Mutants of an antibody Fv against a Paraburkholderia STAS domain-containing protein

Target sequence: MAHRDVLSTTLEHRGDALVVTLAGRLDSSVAEKFHQMLRDAIVPTVRRLVIDFNGLDYINSAGLRIVLMVGKQIHGAEGRVIFVGLHGIVEEVFGTCGFLIIFDTAPSLEAALGAP

Starting Fv: VH: DVQLQESGPSLVKPSQTLSLTCSVTGDSVADNYWSWIRKFPGNRLEYMGFVDLDDDKYYNPSLKSRISITRDTSKNQYYLDLNSVTTEDTATYYCANAGSIYWGQGTLVTVSA VL: DIVLTQSPATLSVTPGNSVSLSCRASQSVGKKFHWYQQKSHESPRLLIKYANKLESGIPSRFSGSGSGTDFTLSINSVETEDFGMYFCQQETNGTVTFGGGTKLEIK

Predicted structure:
Amino acid sequence: MAHRDVLSTTLEHRGDALVVTLAGRLDSSVAEKFHQMLRDAIVPTVRRLVIDFNGLDYINSAGLRIVLMVGKQIHGAEGRVIFVGLHGIVEEVFGTCGFLIIFDTAPSLEAALGAP
Amino acid sequence: DVQLQESGPSLVKPSQTLSLTCSVTGDSVADNYWSWIRKFPGNRLEYMGFVDLDDDKYYNPSLKSRISITRDTSKNQYYLDLNSVTTEDTATYYCANAGSIYWGQGTLVTVSA
Amino acid sequence: DIVLTQSPATLSVTPGNSVSLSCRASQSVGKKFHWYQQKSHESPRLLIKYANKLESGIPSRFSGSGSGTDFTLSINSVETEDFGMYFCQQETNGTVTFGGGTKLEIK
């Protein structure tokens, strides 16, 4: 039986937006690697961070901390952070933690990229 | 099951600091986001603020010069300090997670000479 | 500042009848909008999250609708345990505010 990665991350720069597409599980085993990938991708010209959670089925406190830290970094540079595709337990956790008090959501990736 | 319990004085004099403790069981204070909410006489609710995983604070602008929310992860507690209280701060104070799903039972604090 | 205005302030109903409670926001809150119930001597209880999602353990006679500025909580066939206060809440732009409440009481 083939071993599968816990988290799959795809990064795409679209103008001043960084689009992060997640699939699988964002937990302690992948948190540092994920954070390093985002640190490398978030260059000063990134003004919009869009994270697509459609493929993500699990997140724990370690994963939440990474999302919070990079989101604050973008906000500190007066950028925007937008989440799309929250569902299931990930949506429940974000709601419980008050994450959506701090950060915006959009109904689709297209909407997140086209918002004023 | 997450449970929250407020404790502190029921009577505070004007100009003093109102200090309350929330004791959390069934979850770690270090691993979640924690808030204070109050209900005035007449049933008006006010969200006072919360603290995040990194101990950053998000305060209601109407309170930001007077409020402090802090935590002690070793005691699994977090705290409210409200400075320079007046009789208008008389309310039932609730601790709750930041998303307002788990609430304590509430504690009435009266501010009176 | 986002102000939430709830109406009516008091709603009298005979058990078995259906009611709707209104909450209007002074500016758009999208779907970052929630409904709470508070019975006498109890803490508030979340009923509906994100405008229309029923919280686990809440009876299906409760439902929510709306987006943007106009929101409705509906209770189909009110039961005696439903009497109490109902509050709306929004969490947009880093702020959390509550409406003034609607008291649901027996007619």

The site was mostly helical. A hydrophobic patch of target Leu68, Cys97, Phe99, Leu100, Ile101 and Ile102 was bordered by basic Arg65 and Lys72 and acidic Glu91, Glu92 and Asp104. Aspartates in CDR-H2 faced the basic residues, CDR-H3 hydrogen-bonded to the backbone of target Thr96, and the light chain covered target Leu100 and Ile101.

All structures and binding effects here were computed, not measured. Antibody residues are marked heavy or light and numbered sequentially along each chain.

The first mutant was heavy Tyr58Ile + light Val96Ile. The tyrosine had rested against target Ile102 and the valine against target Ile101. The complex was predicted to bind less tightly than the starting one. Light Ile96 kept its contact, but heavy Ile58 hardly reached its partner, and heavy Asp56 and light Lys32 lost some packing. Losing the ring may have mattered, though the changes were not separated.

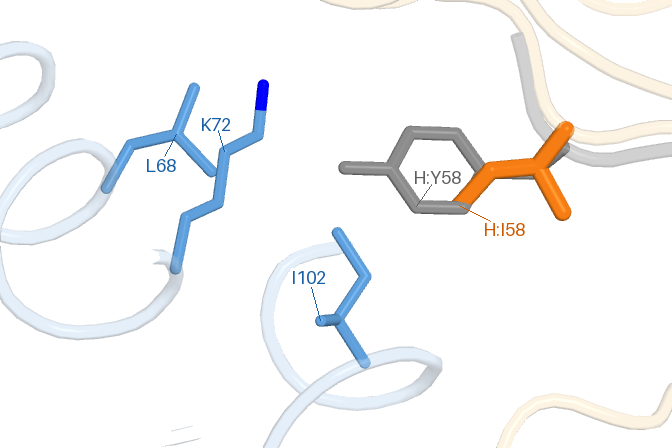
Heavy Tyr58Ile with target Leu68, Lys72 and Ile102, showing the old side chain in gray, the new in orange and target residues in blue. In every panel, a dashed line is a polar contact in that particular model; the description keeps to bonds found in a majority of the models.

Next came heavy Ile101Tyr + light Gly94Tyr. The isoleucine had touched target Thr96, and the glycine had shared a backbone hydrogen bond with target Ile101. The pair was modelled as affinity-enhancing and became the best design so far. Heavy Tyr101 spread across target Glu92, Gly95 and Thr96. Light Tyr94 kept the backbone bond, hydrogen-bonded to target His75 and lay against target Ile102. Either tyrosine, or both, could have supplied the gain.

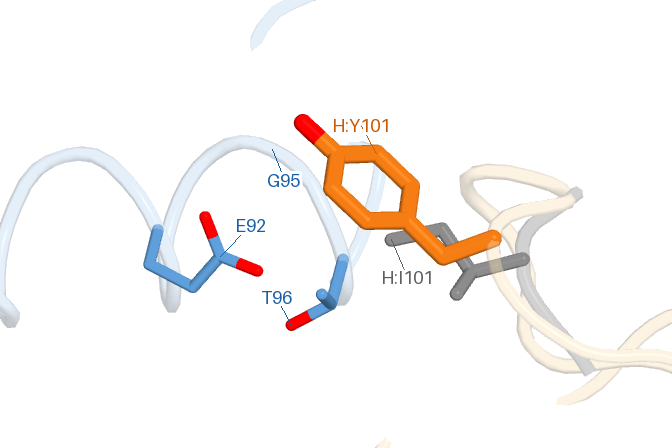
Heavy Ile101Tyr with target Glu92, Gly95 and Thr96.

On that background, heavy Asp52Gly + light Val96Leu replaced an aspartate that touched target Leu68 and salt-bridged target Lys72, and the valine beside target Ile101. The interface was predicted to bind worse. The leucine preserved the valine's contact, but the glycine made no lasting one, and heavy Asp54 also lost its bridge to target Lys72. Weaker charge pairing around that lysine was a likely cost.

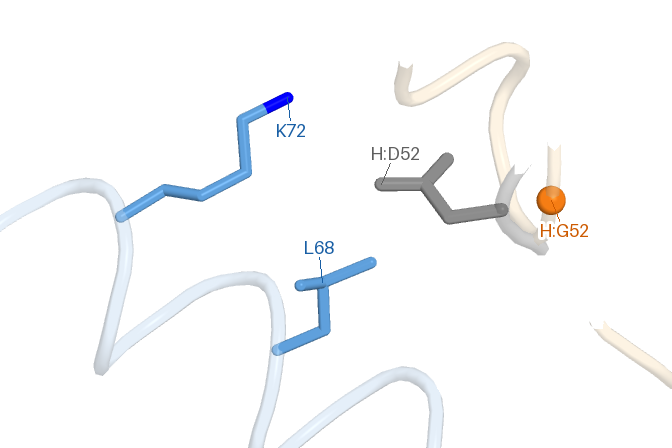
Heavy Asp52Gly with target Leu68 and Lys72.

Heavy Ala98Arg changed a residue that only grazed target Thr96, Cys97, Gly98 and Ile101. In the predictions it performed far worse than the best design so far. No reliable bound structure emerged, leaving no contacts to inspect. A long, charged side chain probably could not fit so close to the target.

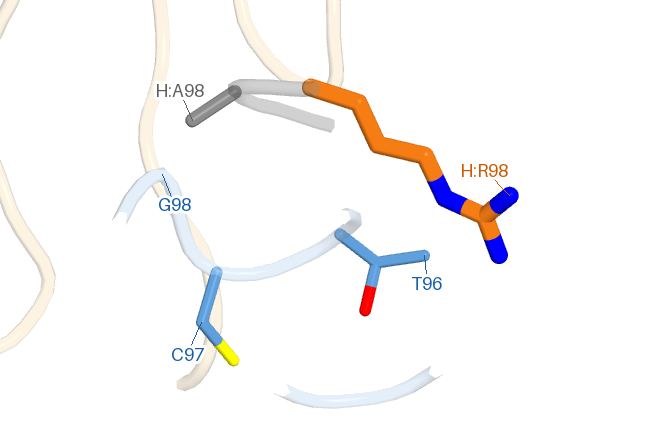
Heavy Ala98Arg with target Thr96, Cys97 and Gly98.

Heavy Gly99Met + heavy Tyr101Phe altered a glycine whose backbone bonded to that of target Thr96, and the tyrosine over target Glu92, Gly95 and Thr96. This mutant was expected to be a far weaker binder than the best design so far. The methionine reached target Gly98 and Ile101, while the phenylalanine touched only target Thr96. Backbone bonds disappeared at heavy position 99 and light Tyr94, suggesting that added bulk had disturbed the fit.

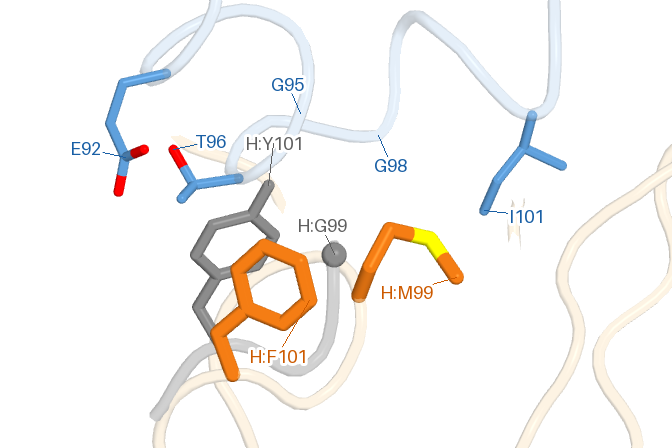
Heavy Gly99Met + heavy Tyr101Phe with target Glu92, Gly95, Thr96, Gly98 and Ile101.

In heavy Asp31Asn + heavy Phe50Ile, the old aspartate had hydrogen-bonded to target Ser61, and the phenylalanine had covered target Ile101 and Ile102. The modelled complex bound less tightly than the best design so far. The asparagine merely brushed target Arg65, and the isoleucine target Ile101. Light Tyr94 again lost its backbone bond. Reduced cover of the hydrophobic patch was a plausible cause, but neither change was tested alone.

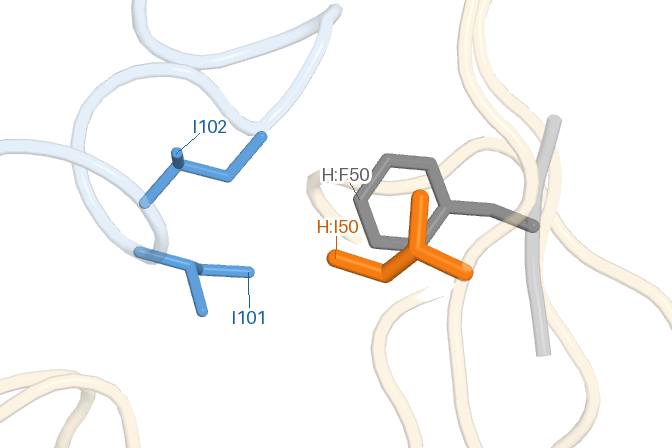
Heavy Phe50Ile with target Ile101 and Ile102.

Heavy Asp31Tyr + light Asn93His replaced the same partner of target Ser61 and an asparagine that skimmed target Ile101. The pair was computed to be roughly affinity-neutral and was not kept. Neither new residue held a stable contact, so the bond to target Ser61 appeared dispensable.

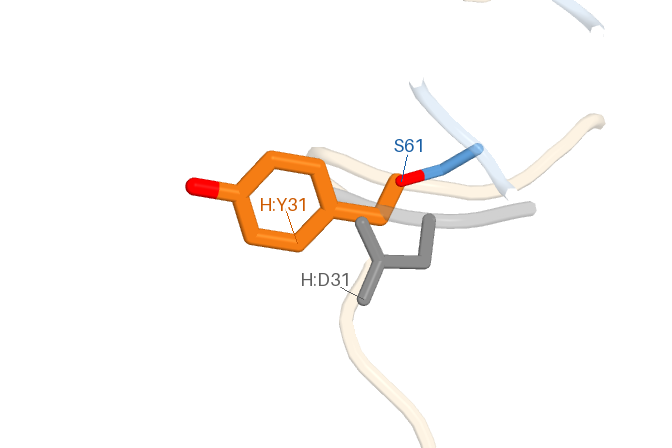
Heavy Asp31Tyr with target Ser61.

Heavy Ala98Ile returned to the alanine lying near target Thr96, Cys97, Gly98 and Ile101. The predicted interface bound far worse. The isoleucine pressed against the last three, but neighboring heavy Gly99 lost its backbone bond to target Thr96. With the arginine result, this pointed to a size limit that extra hydrophobic contact could not offset.

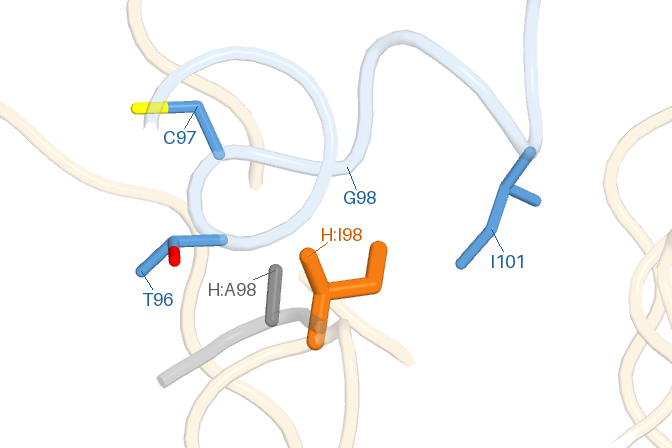
Heavy Ala98Ile with target Thr96, Cys97, Gly98 and Ile101.

Heavy Asp54His exchanged an aspartate that was salt-bridged to target Lys72. It was predicted to perform worse than the best design so far. The histidine settled against target Arg65, Leu68 and Met69, while heavy Tyr101 slipped off target Glu92. In this background, the new packing apparently did not repay the losses.

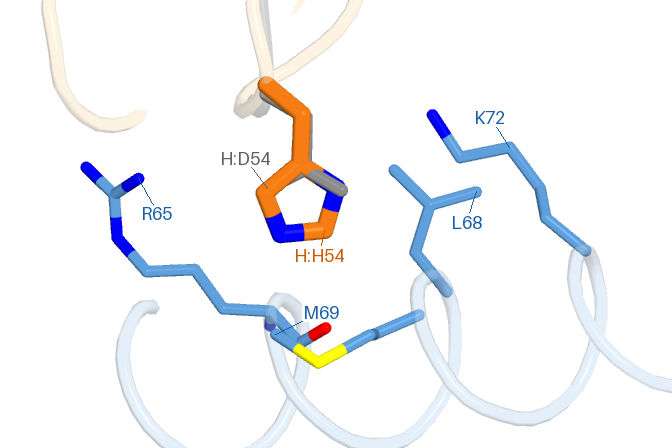
Heavy Asp54His with target Arg65, Leu68, Met69 and Lys72.

Heavy Tyr101Phe alone removed the hydroxyl from the ring over target Glu92, Gly95 and Thr96. Expected binding was about the same as for the best design so far, and tyrosine stayed. The phenylalanine still covered target Gly95 and Thr96. The hydroxyl thus seemed unnecessary, which implicated heavy Gly99Met in the earlier double mutant's large loss.

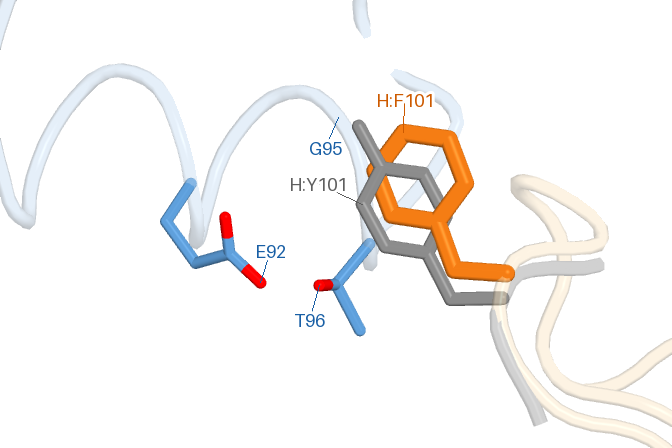
Heavy Tyr101Phe with target Glu92, Gly95 and Thr96.

Heavy Tyr101Gly took the entire side chain away from those same target residues. The complex was computed to bind less tightly than the best design so far. The glycine had no persistent contact, and heavy Gly99 lost its bond to target Thr96. Another glycine may have made the loop too flexible to hold that bond.

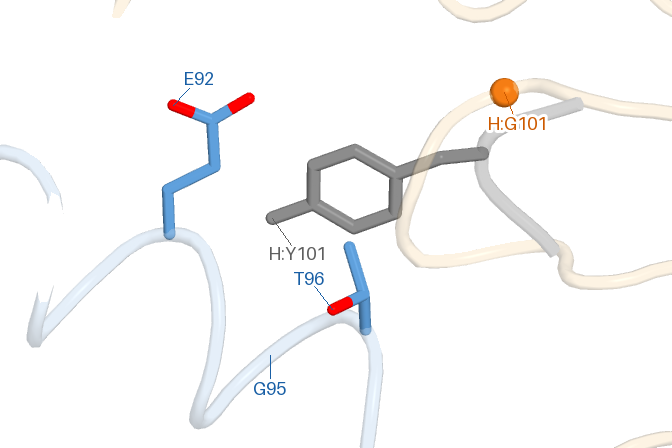
Heavy Tyr101Gly with target Glu92, Gly95 and Thr96.

Heavy Gly99Leu added a side chain to the residue backbone-bonded to target Thr96. The change was predicted to be strongly affinity-reducing. The leucine touched target Gly95 and Thr96, but the bond was gone, as with methionine. Glycine probably allowed a close approach that these larger residues blocked.

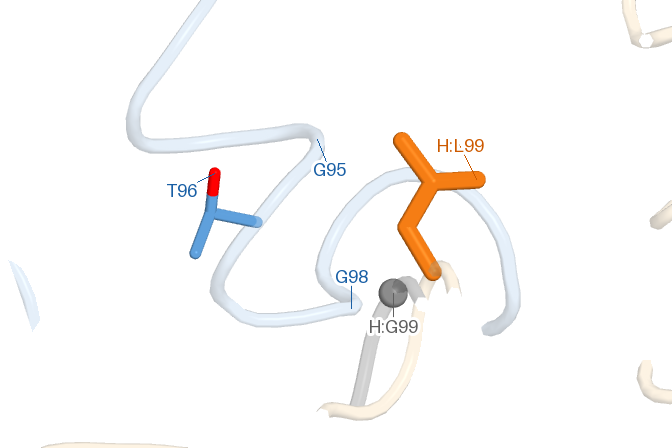
Heavy Gly99Leu with target Gly95, Thr96 and Gly98.

Heavy Asp54Leu revisited the aspartate paired with target Lys72. The modelled interface bound better, making this the best design so far. The leucine gave up the salt bridge and lay against target Leu68 and Met69, while heavy Tyr58 gained a hydrogen bond to target Lys72. An aliphatic side chain likely suited that nonpolar surface, with the lysine served by other partners.

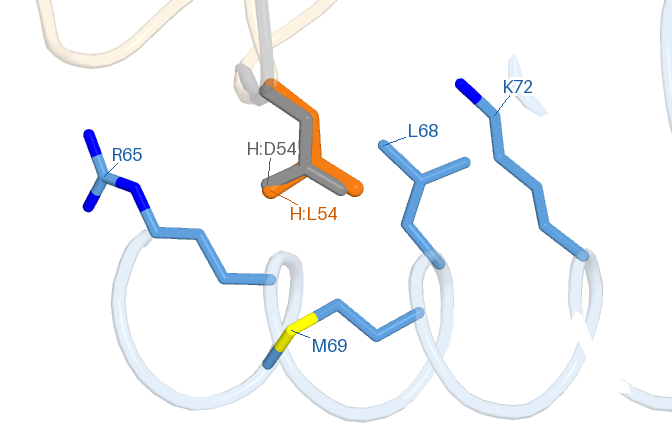
Heavy Asp54Leu with target Arg65, Leu68, Met69 and Lys72.

With the leucine in place, heavy Tyr33Gly removed a ring that contacted target Leu68, Cys97 and Phe99. It was predicted to outperform the best design so far and was carried forward. The glycine scarcely touched target Thr96 and Cys97. However, heavy Asn32 now packed against target Cys97 and hydrogen-bonded to its backbone, and heavy Asp31 salt-bridged target Arg65. Removing the ring may have let CDR-H1 settle closer.

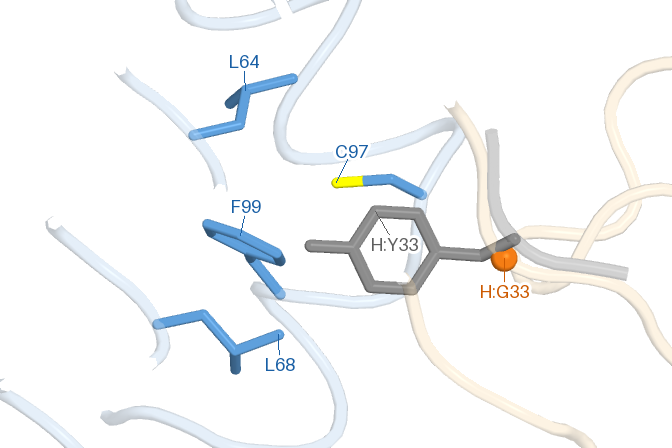
Heavy Tyr33Gly with target Leu64, Leu68, Cys97 and Phe99.

Heavy Leu54His replaced the leucine, which by then touched target Arg65, Leu68 and Met69. The mutant was expected to bind about as well as the best design so far, and leucine was retained. The histidine contacted target Arg65 and Leu68 and hydrogen-bonded to the arginine's backbone. That bond may explain why histidine was tolerated here, unlike in the earlier background.

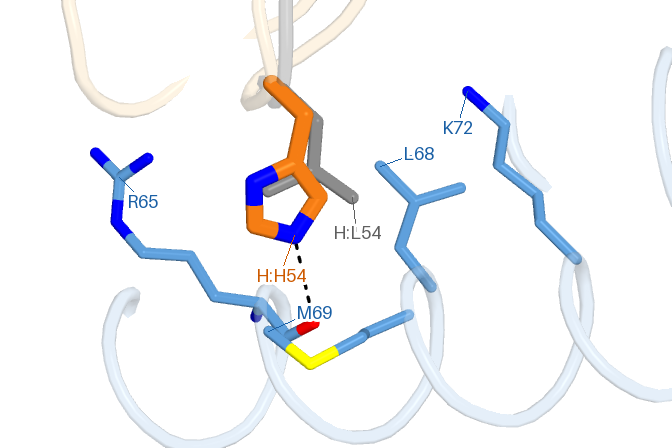
Heavy Leu54His with target Arg65, Leu68, Met69 and Lys72.

Heavy Tyr101Ser shortened the side chain lying across target Glu92, Gly95 and Thr96. The change was modelled as roughly affinity-neutral and was not adopted. The serine only brushed target Thr96, and heavy Ala98 lost a backbone bond to target Thr96 and its packing against target Cys97. The contacts did not explain this tolerance, but the ring seemed inessential in this background.

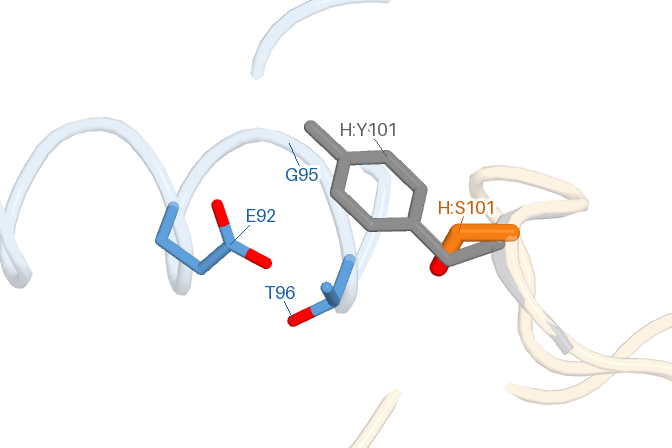
Heavy Tyr101Ser with target Glu92, Gly95 and Thr96.

The best design overall carried heavy Tyr33Gly + heavy Asp54Leu + heavy Ile101Tyr + light Gly94Tyr. It was predicted to bind far better than the start, with a confidently modelled interface.

Final Fv: VH: DVQLQESGPSLVKPSQTLSLTCSVTGDSVADNGWSWIRKFPGNRLEYMGFVDLLDDKYYNPSLKSRISITRDTSKNQYYLDLNSVTTEDTATYYCANAGSYYWGQGTLVTVSA VL: DIVLTQSPATLSVTPGNSVSLSCRASQSVGKKFHWYQQKSHESPRLLIKYANKLESGIPSRFSGSGSGTDFTLSINSVETEDFGMYFCQQETNYTVTFGGGTKLEIK

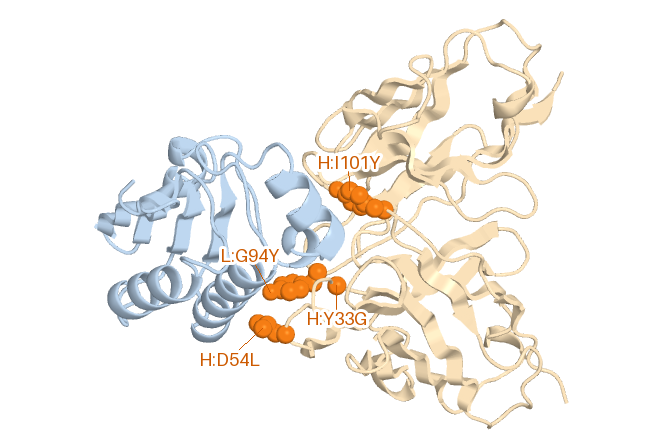
The whole final complex, with the target in pale blue, the binder in pale orange and side chains that differ from the start as orange spheres.

The predictions favored a close backbone fit at target Thr96, with small residues at heavy Ala98 and Gly99. They also favored glycine at heavy position 33, where the neighboring residues then engaged target Cys97 and Arg65. Around target Ile101 and Ile102, the preferred design had aromatic heavy Phe50, heavy Tyr58 and light Tyr94, plus light Val96, although these were only varied in pairs. Light Lys32 and Tyr50 covered target Leu100 and were never varied. Target Lys72 was met by acidic heavy Asp52 and Asp56, while heavy position 54 did better with leucine against target Leu68 and Met69 than with aspartate. Histidine matched leucine there only in the later background.

Heavy position 101 accepted tyrosine, phenylalanine or serine in the backgrounds tried. The predictions argued against glycine there, against the paired changes that removed heavy Phe50, Asp52 or Tyr58, and most strongly against bulk at heavy positions 98 and 99, even when it added contacts.